A leucine on a surface loop offers a binder two kinds of grip: a greasy side chain to cover and a backbone to hydrogen-bond with. It belongs to our target, the iron transporter FeoA from Nostocales.

Here is the target: MFEPFSVSGCSLSLLQPGEQGIIAFYQTQDQKILDQIHSAGIKIGTCITLEQRLPVLQIKVAGESLSLSQKVAQTIYVRIVDN

And here is our 91-residue starting minibinder: SFLLKLKKENYSFNEIIDMIFEILENGLEEYIDELIDIIIKSTKKMGYKVPRLEMIKLFARLMYYHKQGIEITKQDIEGLLKYVIEKYKIQ

The two are predicted to dock like this:
């Protein structure tokens, strides 16, 4: 039996180009990774759009494009939203 | 064995997630079609009418990521599966 929409999400690294997500949580305690996330303007509740997966993972945040390493992107969990 | 898991009458959502994970981890692609049938039947009991094509697309997406060496956790499978299924609530 499914839970009604509980806290769930997938890694940002698993989005397809054009998909949007809202940052729900980070699955890391590595302060260096957390610092990188926050310095990029990414925080809980931020809406992001995946732009490309290759050659580097690239997202749009507040109208600006930025690249993330796979390692950093894997720690960021998003709730996927419909267009 | 994984084949025995396919013979149950009823499946919890967590059992379905575990089976998807096992297919990915152990390269059990030959069981994907039968697992899709199970997912569609189980979610229909829960009030969803998920098109088979949408499940095929989900598995193709997961297999592609796995082949690329991208780590896929049970949390990821749950998130993607719920996202697809919820679009097709009958009510």

Every structure and binding outcome here is computed, and none is measured.

At the outset, binder Arg61 and Tyr65, on helix 4, hold that leucine, target Leu14. Helix 5 runs past target Gly9, Cys10 and Ile80, and several binder residues gather around target Phe2. We add each set of mutations to the best sequence so far, the working design, and compare the two.

## Design 1

With p.Glu71Lys/p.Lys82Arg, predicted binding improves over the start. Binder loop position 71 only grazes target Leu14 and Gln74, whichever charge it carries. On helix 5, position 82 trades a hydrogen bond to target Ser6 for contact with Val7. We cannot divide the credit, and both mutations go forward.

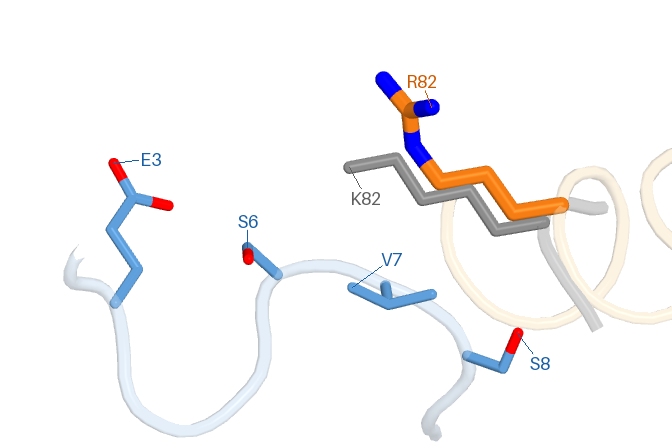
Binder p.Lys82Arg near target Ser6 and Val7, with the old side chain gray, the new one orange and target residues blue. Each close-up shows one of several predicted models, with close polar atoms joined by dashes; the discussion ignores those that don't recur across predictions.

## Design 2

The pair p.Lys71Gln/p.Leu80Thr makes the binder attach far worse in the prediction. Binder Leu80, on helix 5, rests against target Cys10, but the variant has no reliable placement. Smaller, more polar threonine may cover that nonpolar spot poorly. We keep Design 1.

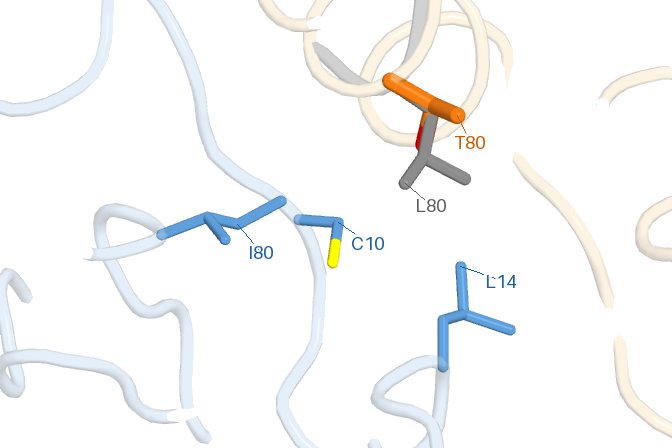
Binder p.Leu80Thr, laid onto the earlier pose, near target Cys10, Leu14 and Ile80.

## Design 3

Placed in the working design, p.Lys71Met/p.Ile72Leu/p.Leu80Val shifts predicted binding sharply downward. No convincing complex emerges. Beforehand, both loop residues only brush target Leu14, so I suspect the shorter valine, which may struggle to reach target Cys10.

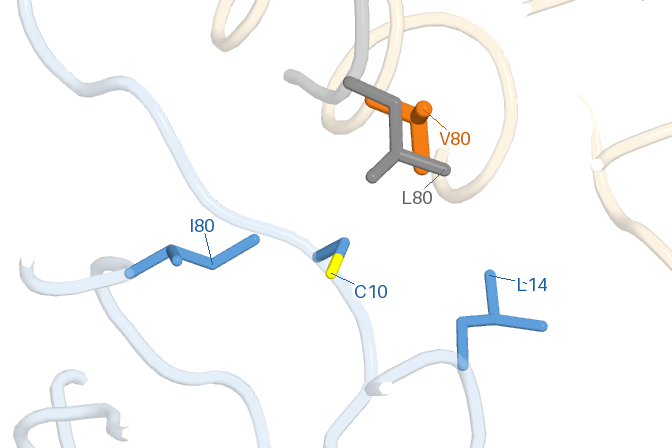
Binder p.Leu80Val beside target Cys10, Leu14 and Ile80.

## Design 4

Under p.Gly79Ser/p.Arg82Lys, computed affinity falls steeply. On helix 5, Ser79 turns glycine's glancing approach into contact with target Gly9 and Cys10, including a hydrogen bond to the Gly9 backbone. Position 82 moves from target Val7 to Phe2, while binder Gln75 loses target Gln27 and Tyr77. Perhaps even a small side chain at 79 unseats the helix.

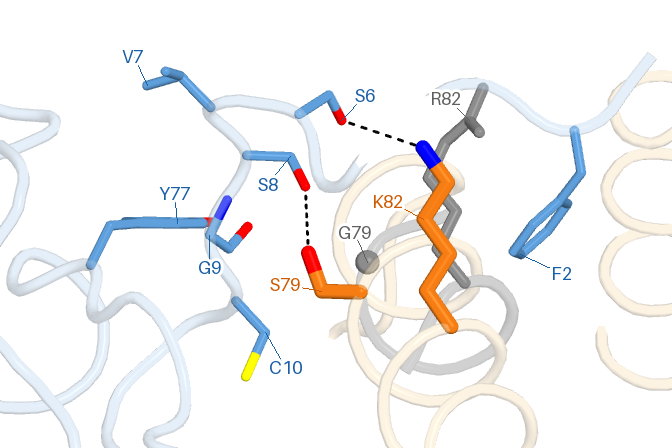
Binder p.Gly79Ser/p.Arg82Lys with target Phe2, Val7, Gly9 and Cys10.

## Design 5

The effect of p.Tyr65Trp/p.Gly79Tyr/p.Tyr83Met on modelled binding is severely detrimental. In the working design, Tyr65 touches target Leu14 and Arg53, and Tyr83, on helix 5, meets target Ser8, Ile80 and Asp82. The variant cannot be placed with confidence. A ring replacing glycine could crowd the interface, although either other mutation may contribute.

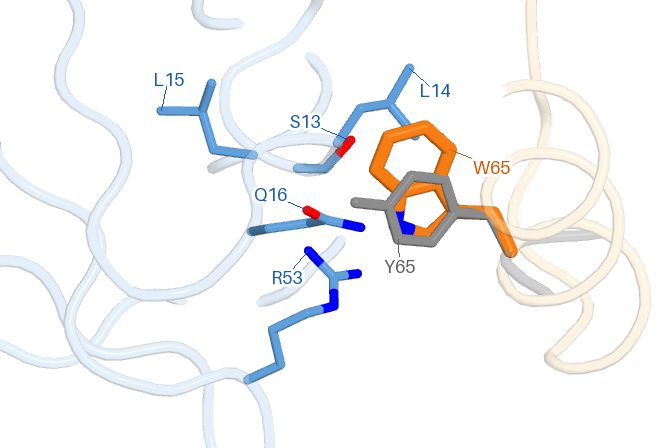
Binder p.Tyr65Trp, overlaid on the earlier pose, near target Leu14, Gln16 and Arg53.

## Design 6

With p.Tyr65Asp/p.Lys71Glu/p.Tyr83Gln, predicted binding deteriorates greatly. Yet binder Asp65 forms a salt bridge with target Arg53, binder Gln83 hydrogen-bonds to the backbone of target Ile80 instead of to Asp82, and further salt bridges appear. Water competes for polar groups, so these gains may be poor compensation for two aromatic rings.

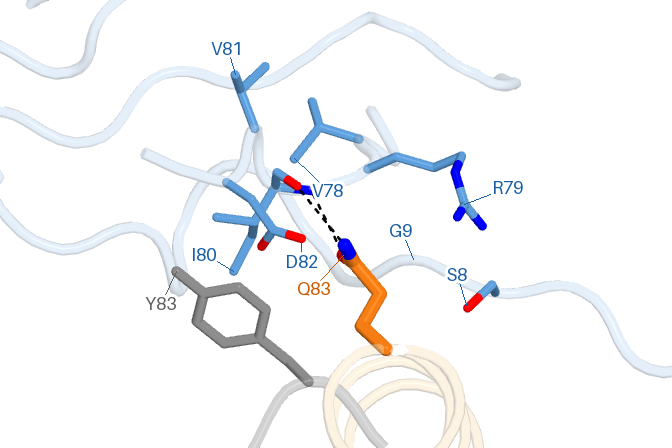
Binder p.Tyr83Gln with target Arg79, Ile80 and Asp82.

## Design 7

Introducing p.Tyr65Gln/p.Gln75Glu/p.Asp76Glu makes for a much weaker predicted binder, with no dependable pose. Before the change, on helix 5, Gln75 meets target Gln27 and Tyr77, while Asp76 hydrogen-bonds to the backbone of target Ser11. Extra charge at 75, extra length at 76 or the missing ring at 65 could each matter.

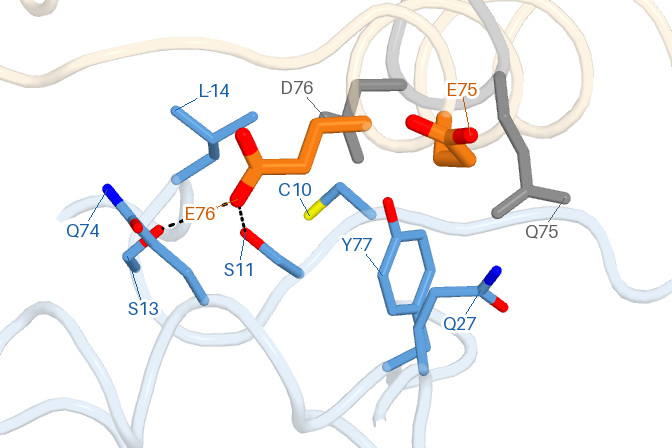
Binder p.Gln75Glu/p.Asp76Glu near target Ser11, Gln27 and Tyr77.

## Design 8

Added to the working design, p.Arg61Asn/p.Arg82Glu moves expected binding far in the unfavorable direction. The pose becomes uncertain. Binder Arg61 ordinarily bonds to the target's Leu14 backbone, lies against its Gln16 and pairs with its Glu19. Short, neutral asparagine probably cannot do all that, though the charge reversal at 82 may also hurt.

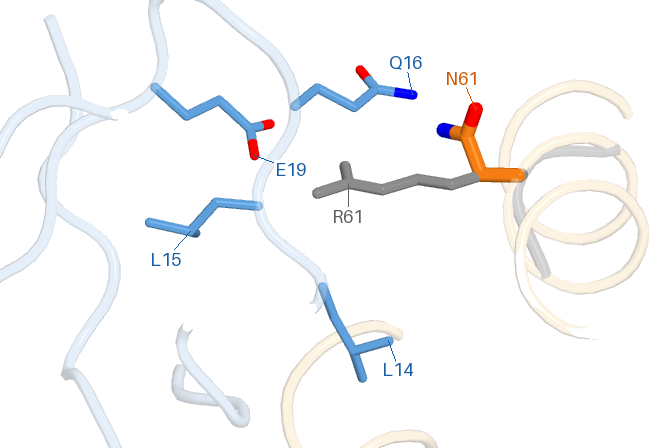
Binder p.Arg61Asn, set on the earlier pose, with target Leu14, Gln16 and Glu19.

## Design 9

Under p.Arg61Tyr/p.Lys71Ala/p.Arg82Glu, predicted affinity plunges, again without a trustworthy complex. Tyrosine offers bulk but no charge for target Glu19. All three mutations remove positive charges, so we cannot blame position 61 alone.

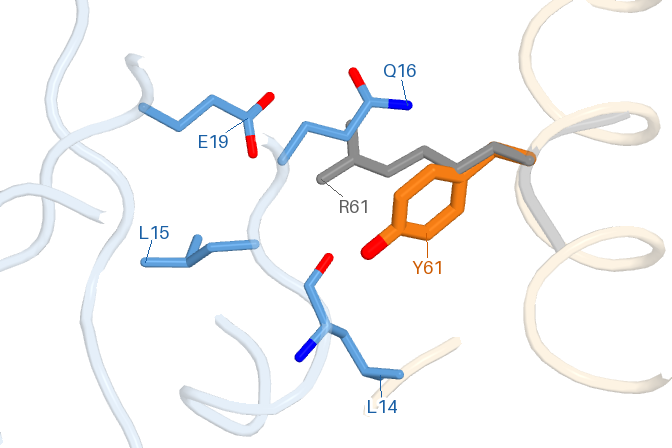
Binder p.Arg61Tyr, superimposed on the earlier pose, with target Leu14, Gln16 and Glu19.

## Design 10

The effect of p.Glu54Pro/p.Tyr65Phe/p.Tyr83Trp on computed binding is favorable. Binder Phe65 gives up the hydroxyl's hydrogen bond but keeps target Leu14 and Arg53 and adds Gln16. Binder Trp83 retains contact with target Ile80 and the hydrogen bond to Asp82, while Pro54, on helix 4, makes no lasting contact, like the glutamate before it. Binder Gly79 also gains a backbone-to-backbone bond with target Gly9.

The new rings may seat the helices better, though no mutation is isolated. All three enter the working design.

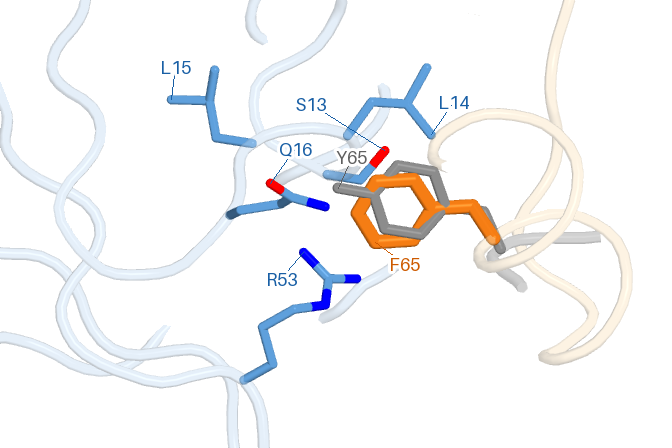
Binder p.Tyr65Phe beside target Leu14, Gln16 and Arg53.

## Design 11

With p.Ile72Met, predicted binding holds about steady. Either side chain leans from the binder's loop onto target Leu14, suggesting some latitude in hydrophobic shape. Binder Phe65 loses target Gln16 at little apparent cost. We retain isoleucine.

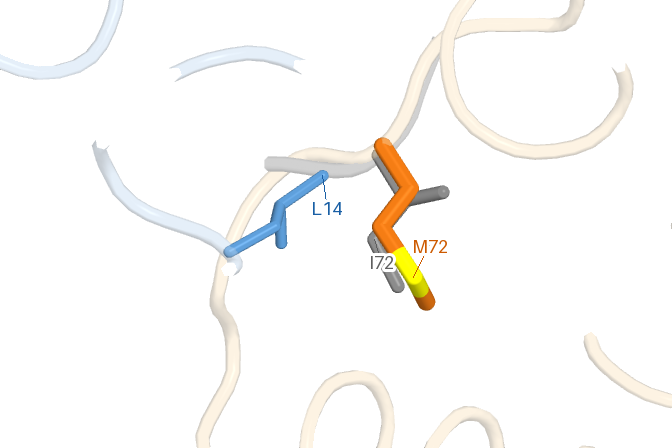
Binder p.Ile72Met next to target Leu14.

## Design 12

The pair p.Arg61Ile/p.Phe65Met makes the binder hold far less well in the model, and no clear pose remains. Isoleucine cannot reproduce arginine's bonds to target Leu14 and Glu19, and flexible methionine replaces a flat ring. Hydrophobicity alone seems insufficient here.

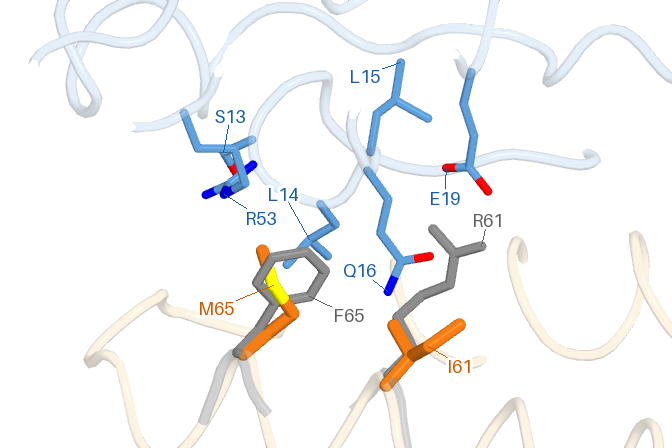
Binder p.Arg61Ile/p.Phe65Met, laid over the earlier pose, with target Leu14, Glu19 and Arg53.

## Design 13

Placed alone in the working design, p.Leu80Tyr shifts predicted binding strongly for the worse. Binder Leu80 touches target Cys10 while its backbone bonds to target Gly9; with tyrosine, placement is unreliable. This time the position is isolated, and I infer that the ring is too large for so close an approach.

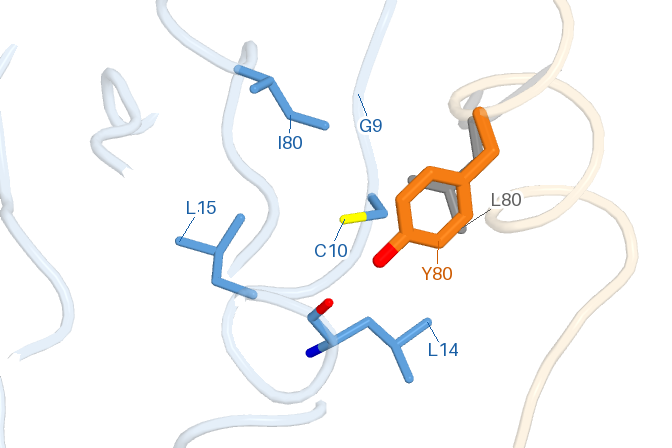
Binder p.Leu80Tyr among target Gly9, Cys10, Leu14 and Ile80.

## Design 14

Under p.Ile85Arg, modelled affinity goes up. Although this helix 5 position touches target Phe2 in the starting complex, neither side chain now has a persistent partner. Binder Gln75 even loses its hydrogen bond to target Gln27. The contacts do not explain the gain, but Arg85 joins the working design.

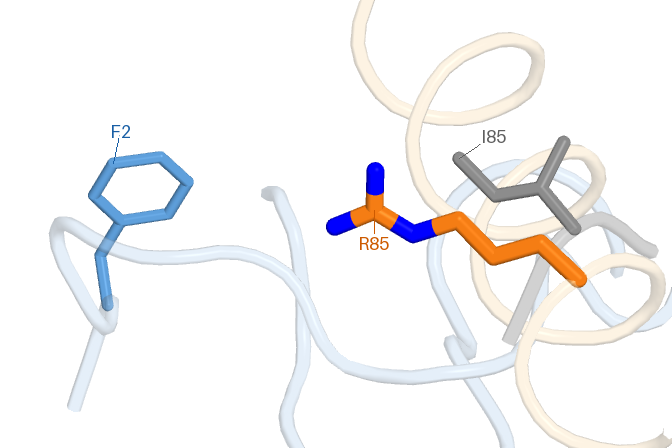
Binder p.Ile85Arg with target Phe2.

## Design 15

The predicted effect of p.Arg61Lys/p.Ile70Gln/p.Thr73Tyr is heavily detrimental. Binder Lys61 keeps the salt bridge to target Glu19 but loses Leu14 and Gln16. In the binder's loop, position 70 gains hydrogen bonds to target Arg53 and Gln70, while position 73 loses its bond to target Tyr77. Preserving charge may be no substitute for preserving geometry. We stay with Design 14.

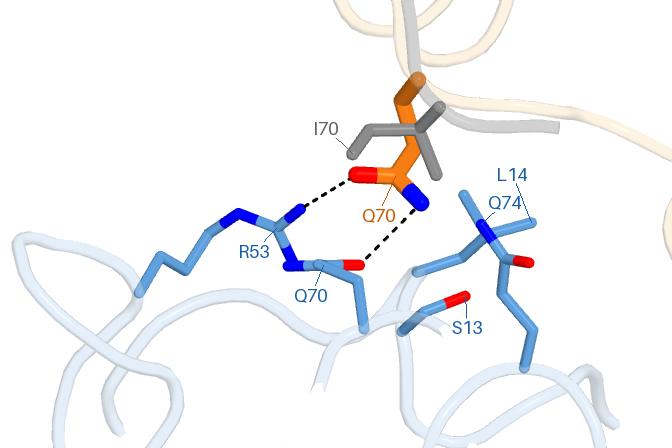
Binder p.Ile70Gln near target Leu14, Arg53 and Gln70.

## Design 16

With p.Arg61Asn/p.Asp76Ala/p.Leu80Ile, computed binding deteriorates drastically, leaving no credible pose. Beyond the loss of arginine, alanine cannot make aspartate's hydrogen bonds to target Ser11 and Tyr77, and isoleucine presents a different shape to target Cys10. Any of these could contribute.

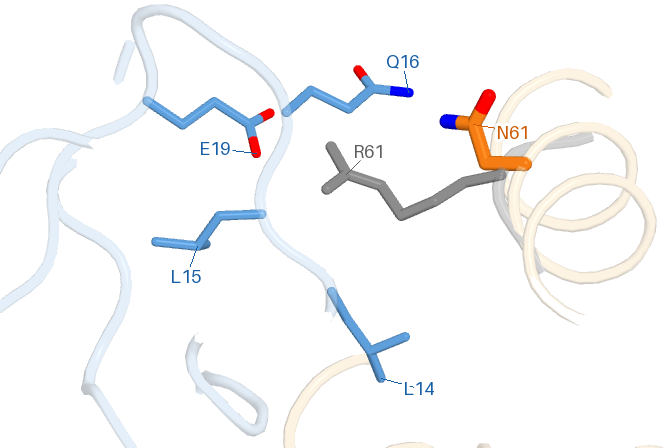
Binder p.Arg61Asn, mapped onto the earlier pose, beside target Leu14, Gln16 and Glu19.

## Design 17

Introducing p.Phe65Arg/p.Ile70Lys/p.Asp76Glu makes for a far poorer predicted binder, whose position is unresolved. The new positive charges replace nonpolar residues near target Arg53 and might repel it, while glutamate may overshoot the backbone of target Ser11.

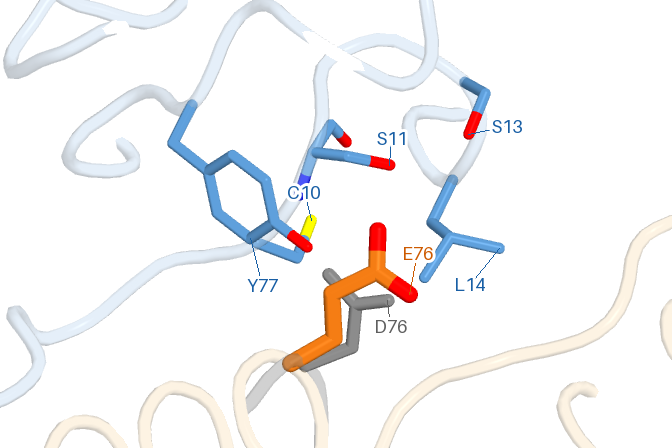
Binder p.Asp76Glu, placed on the earlier pose, near target Cys10, Ser11 and Tyr77.

## What this target wants

The best overall is Design 14, which carries p.Glu54Pro/p.Tyr65Phe/p.Glu71Lys/p.Lys82Arg/p.Tyr83Trp/p.Ile85Arg. Its interface is confidently modelled, and it is predicted to bind far better than the start.

Here is its sequence: SFLLKLKKENYSFNEIIDMIFEILENGLEEYIDELIDIIIKSTKKMGYKVPRLPMIKLFARLMYFHKQGIKITKQDIEGLLRWVREKYKIQ

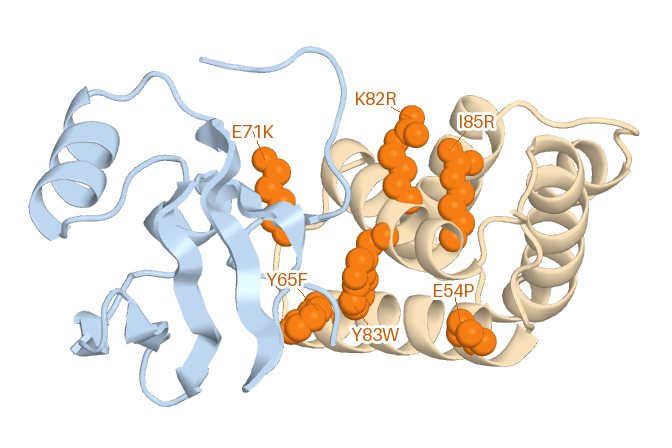
The final complex, with the target pale blue, the binder pale orange and side chains that differ from the start as orange spheres.

The predictions favor a binder that surrounds target Leu14. That means arginine at binder position 61, reaching both the target's backbone and its Glu19, phenylalanine at 65, and isoleucine or methionine at 72. Binder Thr73 and Asp76 supply short hydrogen-bonding side chains for target Tyr77, with the aspartate also holding target Ser11.

Further along helix 5, they favor glycine at 79 and leucine at 80, whose backbones meet target Gly9, and an aromatic ring at 83 against target Ile80. Arginine is preferred to isoleucine at 85, for reasons we cannot see.

They discourage replacing binder Arg61, Asp76 or Leu80, adding a side chain at 79, and giving up the rings at 65 and 83, even in exchange for new polar contacts. Only tyrosine at 80 is tested alone among these, so treat the other warnings as inferences from combined mutations.